The target is tissue inhibitor of metalloproteinase from Chryseobacterium: MKYLFLILFSAIGIQCTVKNETAYFDHRFVVIDAKIFKIEEKSNMIVYHFKNTKLAGIFASEKKCDQSLKSWKKIKLNKSYKLILSPMIIANTRASAFDITINGDFIWSSDMKEKYYDNCNNVCGNKIYEIK

The starting antibody Fv, numbered sequentially along each chain (H: heavy, L: light, target unprefixed): VH: DVQLQESGPSLVKPSQTLSLTCSVTGDSITSLEWSWIRKFPGNRLEYMGYVNRSGAVYYNPSLKSRISITRDTSKNQYYLDLNSVTTEDTATYYCANFLGEYWGQGTLVTVSA VL: DIVLTQSPATLSVTPGNSVSLSCRASQSIDDYLHWYQQKSHESPRLLIKYASTRLSGIPSRFRGRGRGTRFRLSINSVETEDFGMYFCQQLYTLPPTFGGGTKLEIK

The predicted pose of the binder on its target:
Amino acid sequence: MKYLFLILFSAIGIQCTVKNETAYFDHRFVVIDAKIFKIEEKSNMIVYHFKNTKLAGIFASEKKCDQSLKSWKKIKLNKSYKLILSPMIIANTRASAFDITINGDFIWSSDMKEKYYDNCNNVCGNKIYEIK
Amino acid sequence: DVQLQESGPSLVKPSQTLSLTCSVTGDSITSLEWSWIRKFPGNRLEYMGYVNRSGAVYYNPSLKSRISITRDTSKNQYYLDLNSVTTEDTATYYCANFLGEYWGQGTLVTVSA
Amino acid sequence: DIVLTQSPATLSVTPGNSVSLSCRASQSIDDYLHWYQQKSHESPRLLIKYASTRLSGIPSRFRGRGRGTRFRLSINSVETEDFGMYFCQQLYTLPPTFGGGTKLEIK
């Protein structure tokens, strides 16, 4: 059985992990405690830069996302959050030059020092679901 | 059960744009990473690019100025556009998820005057 | 780009005998190596992911091993349905590249 979690916002992606070895890579989430220190608003995306003592990273969120749940809180610059991140599926992004774009918005390139993450599962537009 | 189906023209003239559609059933296209791969005469496989779960795209640098990969999540489809084709773009084109677990049947596209 | 060199280019075998197919990477790719089978007029079929993990429904006669730069796919007691092309693919870095293939044919 291939696992693809149904992610409910009240049950954010982390508790949707299925214990099936064949689906192991499809459930790679990492929780990183980090400060959001830069926010770039693009045409369609909001690009978040974050860091802690071990790393710096980038993810993007669509501006148009469903924020109807009252549990979403507005993201504050220079505040630390627990980020539920989806790493890139490829192991080594530094071997060749390439860019990541979404809907024409430049997000990241392989020569930048920050590590790119494919998604932040507890961020929706300008809001975050805070976990303890 | 995830299934993929390529559709589009089988014949394209040089200098035109090759446009293909991959229709996905059995899962949402936002659940996986989706690729375009082509196989040339002589059995050489070339990875063209992929779109991730958030809609971010990667293009093989060999194709960067000519390739576009897009998706429509409401139709559960993703697309390949390859501009300015030549006879060297004649190949069988496949859609597949990034990890290669699911493949379409492939569609032969011939570029000929 | 990481080059994958497959050998031999063609392997002739009588059904019932065992074979081993080679894939060599131009640099270490750890275990990020997939094996595919492609029969005539069919799409590639993923057999082995991450060097050694067989996909569900793949017969146990298929066995993958290797790490780093040298990888092998073994087929114990080849059956008539096994004839066709075999490709390796690395997913260590972008672009994910393929080997040139090994044709497995009846002797």

All structures and binding effects here are computed, not measured.

What does H:S54->Y do in CDR-H2, where the serine hydrogen-bonds to the backbone of D118?

Result: Predicted affinity increases sharply, and this candidate becomes the working design. The tyrosine lies against D118 and N119, suggesting that a broad ring is worth more here than serine's hydrogen bond.

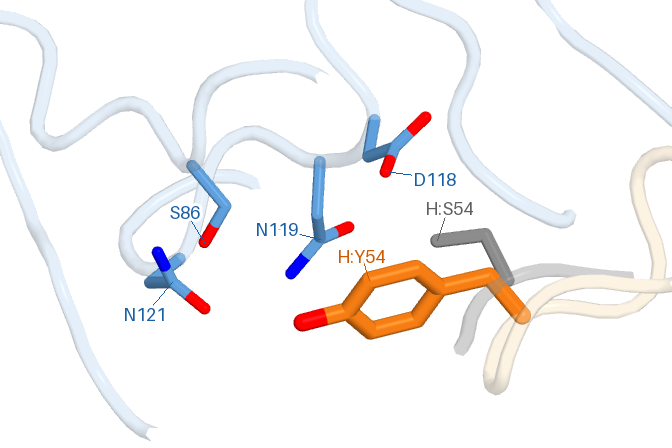
H:S54->Y beside D118 and N119, with the old side chain gray, the new one orange and target residues blue. The close-ups each come from a single predicted structure, whose polar contacts are dashed; only those that persist from model to model count as bonds in the text.

How about H:A56->T + L:Y32->V + L:L94->I? The alanine touches I102, the tyrosine started out against A91, and the leucine contacts I90, F98 and S96.

Result: Predicted affinity decreases. H:T56 and L:I94 keep their predecessors' partners, but L:V32 makes no lasting contact, and H:V57 loses its backbone bond to T101. Either loss could contribute.

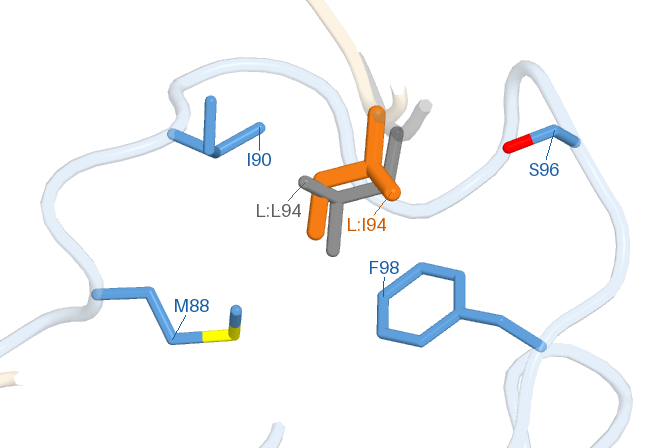
L:L94->I among M88, I90, S96 and F98.

What follows from H:Y50->A + L:T93->Y? The tyrosine grazes M88, I89 and I100, while the CDR-L3 threonine bonds to the N92 backbone and touches A95.

Result: A large decrease in predicted affinity, with no reliable placement of the antibody. A cavity at H:50 or crowding at L:93 might be responsible.

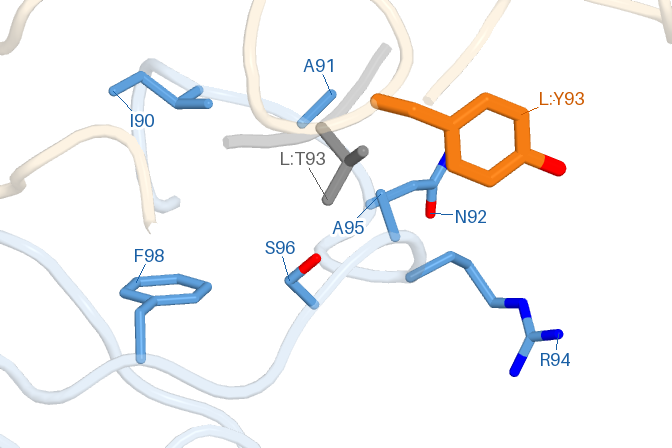
L:T93->Y near N92, A95 and S96.

Does H:V57->M matter? This CDR-H2 valine rests against T101, and their backbones share a hydrogen bond.

Result: Predicted affinity is essentially unchanged, so valine stays. Methionine loses the packing but keeps the bond, suggesting that this position works mainly through its backbone.

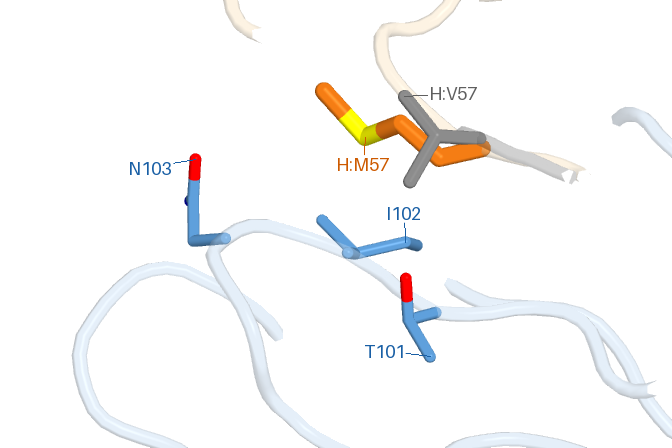
H:V57->M alongside T101, I102 and N103.

What about H:N52->L, at a CDR-H2 asparagine that hydrogen-bonds to D118?

Result: Predicted affinity decreases steeply, and the binding geometry becomes uncertain. Leucine is similar in size but has no amide to donate that bond, which probably makes it a poor neighbor for the aspartate.

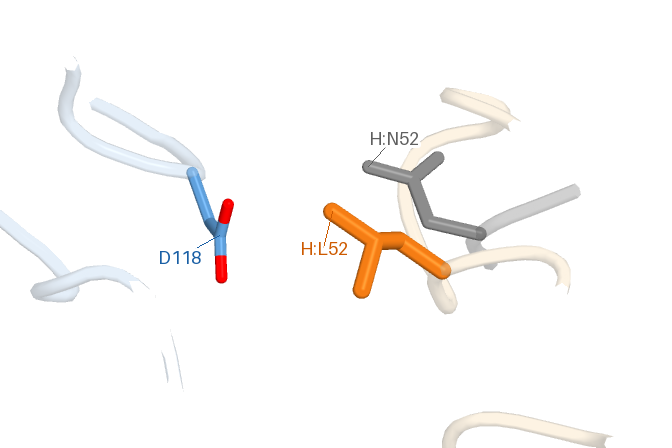
H:N52->L next to D118.

How does H:V57->L + L:Y92->I fare? The valine pairs with T101, and the CDR-L3 tyrosine holds N92 through packing and hydrogen bonds.

Result: There is a large decrease in predicted affinity. H:L57 keeps the backbone bond, but L:I92 only brushes I90 and N92, and L:L94 loses its bond to S96. Branched isoleucine may distort the loop, though its effect is not isolated.

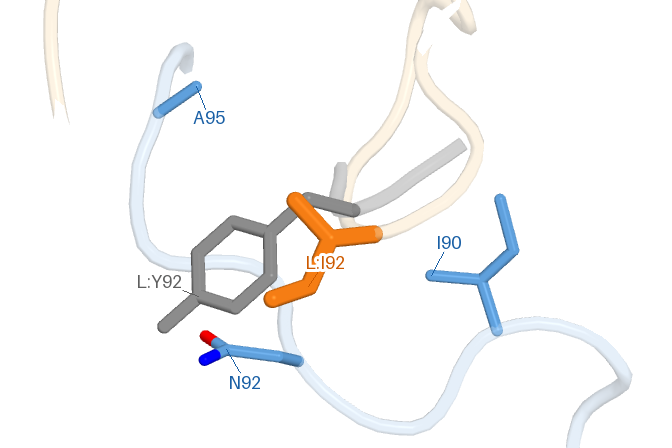
L:Y92->I with I90, N92 and A95.

What happens with L:Y50->S + L:Y92->S? The first tyrosine, in CDR-L2, leans on F25, and the second engages N92.

Result: Predicted affinity increases, and both serines join the working design. L:S50 has no stable partner and L:S92 only skims I90 and N92. H:Y50 now meets I89, but the contacts do not readily explain the gain.

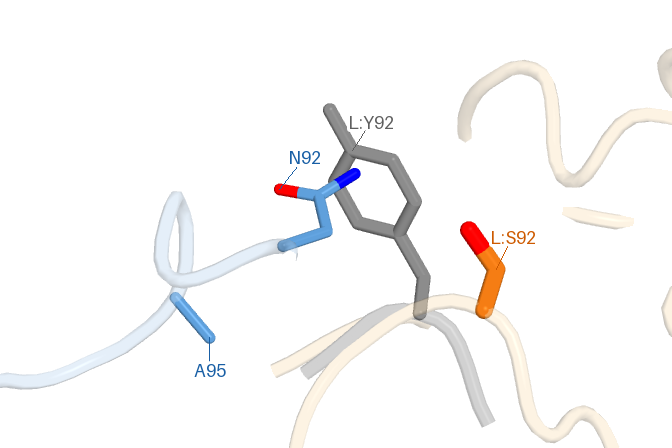
L:Y92->S beside N92 and A95.

Where does H:N52->A + H:Y54->G lead? The asparagine bonds to D118, and the tyrosine covers D118 and N119.

Result: Predicted affinity decreases greatly, and the antibody shifts. Alanine touches D118 and glycine bonds to its backbone, apparently poor compensation for the amide and ring.

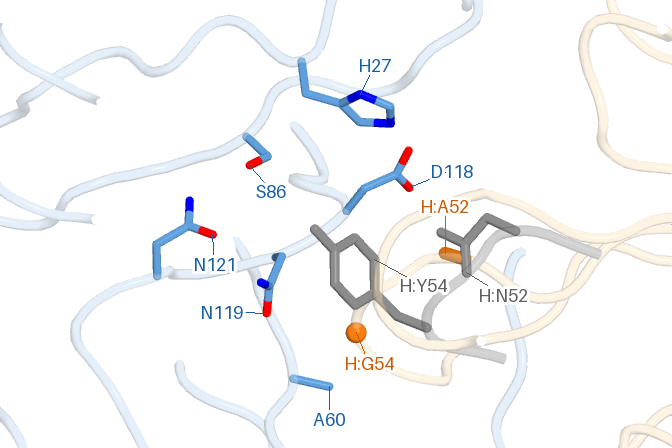
H:N52->A + H:Y54->G around S86, D118 and N119.

And H:N52->A + H:R53->Q? These CDR-H2 neighbors contact D118 and H27, respectively.

Result: This candidate decreases predicted affinity. Alanine hardly reaches D118, glutamine finds no consistent partner, and H:Y54 slips off D118. A looser hold on that aspartate is a plausible cause.

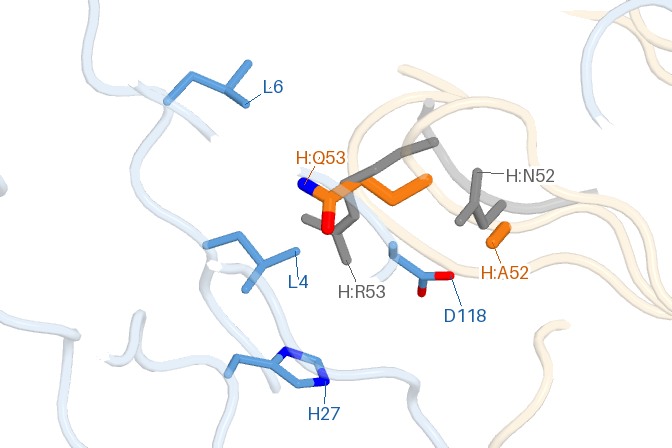
H:N52->A + H:R53->Q with H27 and D118.

What comes of H:L32->R + H:Y54->G + L:S92->Y? The CDR-H1 leucine has no regular target contact, the tyrosine covers D118 and N119, and the serine grazes I90 and N92.

Result: Predicted affinity decreases sharply, with a shift in binding position. H:R32 remains unengaged, H:G54 bonds to the D118 backbone, and L:Y92 regains its bonds to N92. Losing the H:54 ring is the likeliest cost.

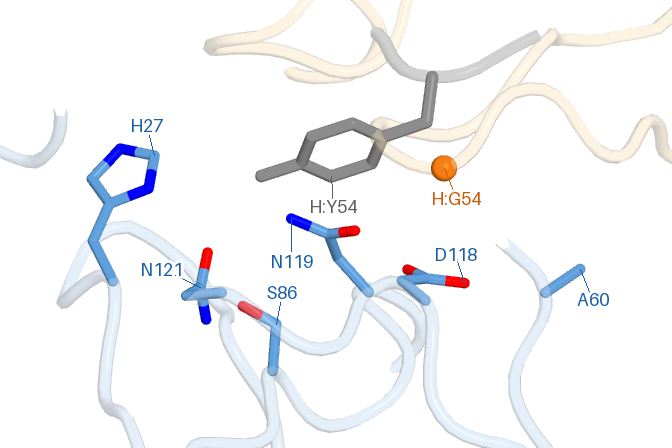
H:Y54->G near S86, D118 and N119.

What does H:Y54->G + L:T93->I bring? The tyrosine sits against D118 and N119, while the threonine bonds to N92 and touches A95.

Result: A steep decrease in predicted affinity, with no dependable model of the complex. Both the missing ring and the missing threonine hydroxyl could matter.

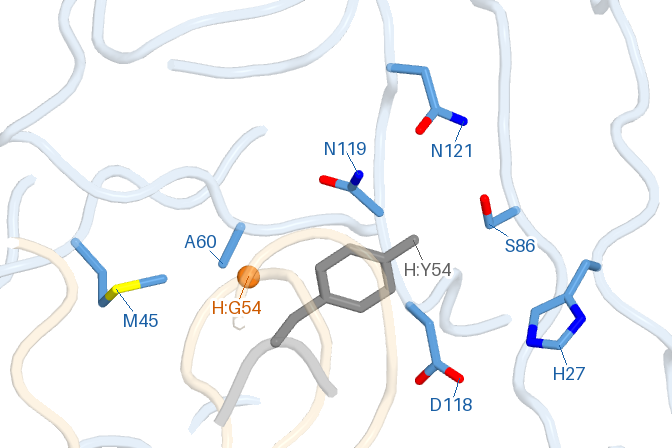
H:Y54->G with D118, N119 and N121.

How does L:S50->D + L:S92->Y + L:P95->A compare? Neither L:S50 nor the CDR-L3 proline steadily contacts the target, and L:S92 only skims it.

Result: Predicted affinity increases, and all three substitutions enter the working design. L:D50 packs and hydrogen-bonds with Y24, L:Y92 rests on N92 with a backbone bond, and L:A95 brushes S96. Aspartate is a good acceptor for a tyrosine hydroxyl, which may help, but no substitution can be credited alone.

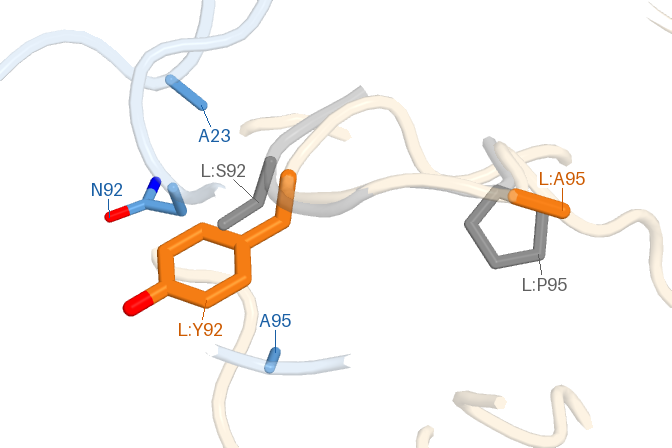
L:S92->Y + L:P95->A with A23, N92 and A95.

What about H:E33->Q + L:D50->Y? The CDR-H1 glutamate touches I89 and lies near the similarly charged D118, while the aspartate bonds to Y24.

Result: Predicted affinity decreases, and the antibody repositions. Glutamine keeps the I89 contact, but L:Y50 only grazes F25. Losing the Y24 bond may outweigh any relief of charge repulsion.

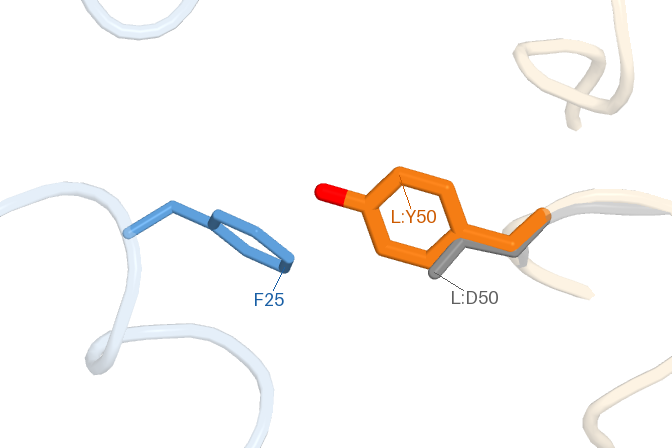
L:D50->Y near F25, with the old binder overlaid on the new pose.

What is the effect of H:N52->A + H:R53->Q + H:Y54->G? The first two residues hydrogen-bond to D118 and H27, respectively, and the ring covers D118 and N119.

Result: Predicted affinity decreases greatly. Alanine touches D118, glutamine bonds to S86 and meets N119, and glycine pairs with the D118 backbone. These contacts seem unable to replace the ones removed.

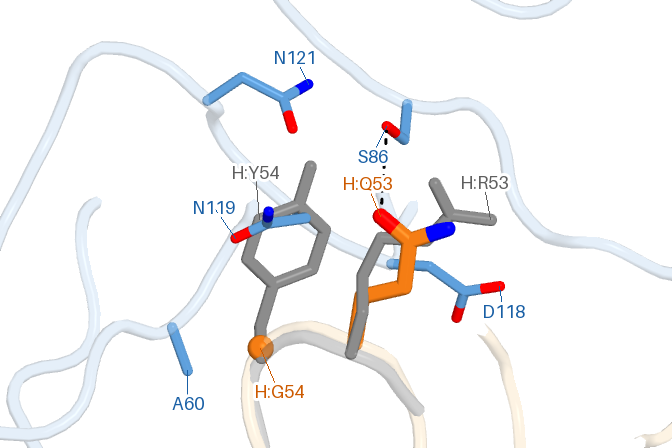
H:R53->Q + H:Y54->G near S86, D118 and N119, with the old binder overlaid on the new pose.

The best design overall carries H:S54->Y + L:Y50->D + L:P95->A, with a large increase in predicted affinity over the start: VH: DVQLQESGPSLVKPSQTLSLTCSVTGDSITSLEWSWIRKFPGNRLEYMGYVNRYGAVYYNPSLKSRISITRDTSKNQYYLDLNSVTTEDTATYYCANFLGEYWGQGTLVTVSA VL: DIVLTQSPATLSVTPGNSVSLSCRASQSIDDYLHWYQQKSHESPRLLIKDASTRLSGIPSRFRGRGRGTRFRLSINSVETEDFGMYFCQQLYTLAPTFGGGTKLEIK

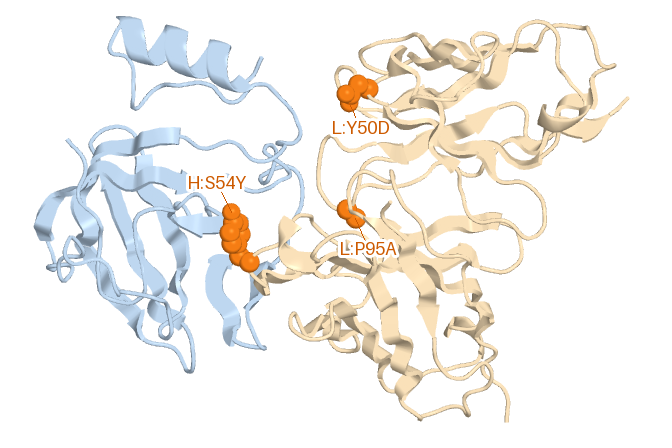
The final complex, with the target pale blue, the binder pale orange and side chains that differ from the start as orange spheres.

Against this target, the predictions most clearly favor two CDR-H2 features: a tyrosine ring at H:54 over D118 and N119, and a hydrogen-bonding asparagine at H:52 beside D118. Single substitutions support both. Combined substitutions more tentatively favor aspartate at L:50 facing Y24, arginine at H:53 by H27, tyrosine at L:32 and threonine at L:93.

The modelled interface also rests on nonpolar packing, with H:Y50, H:Y58, H:F98, H:L99 and L:L94 covering the target's I89, I90 and F98. There appears to be some freedom at H:57, which tolerates methionine, and at L:92, where serine and tyrosine each feature in improved candidates. The predictions argue against glycine at H:54, leucine or alanine at H:52 and, less certainly, isoleucine at L:92 or tyrosine at L:50.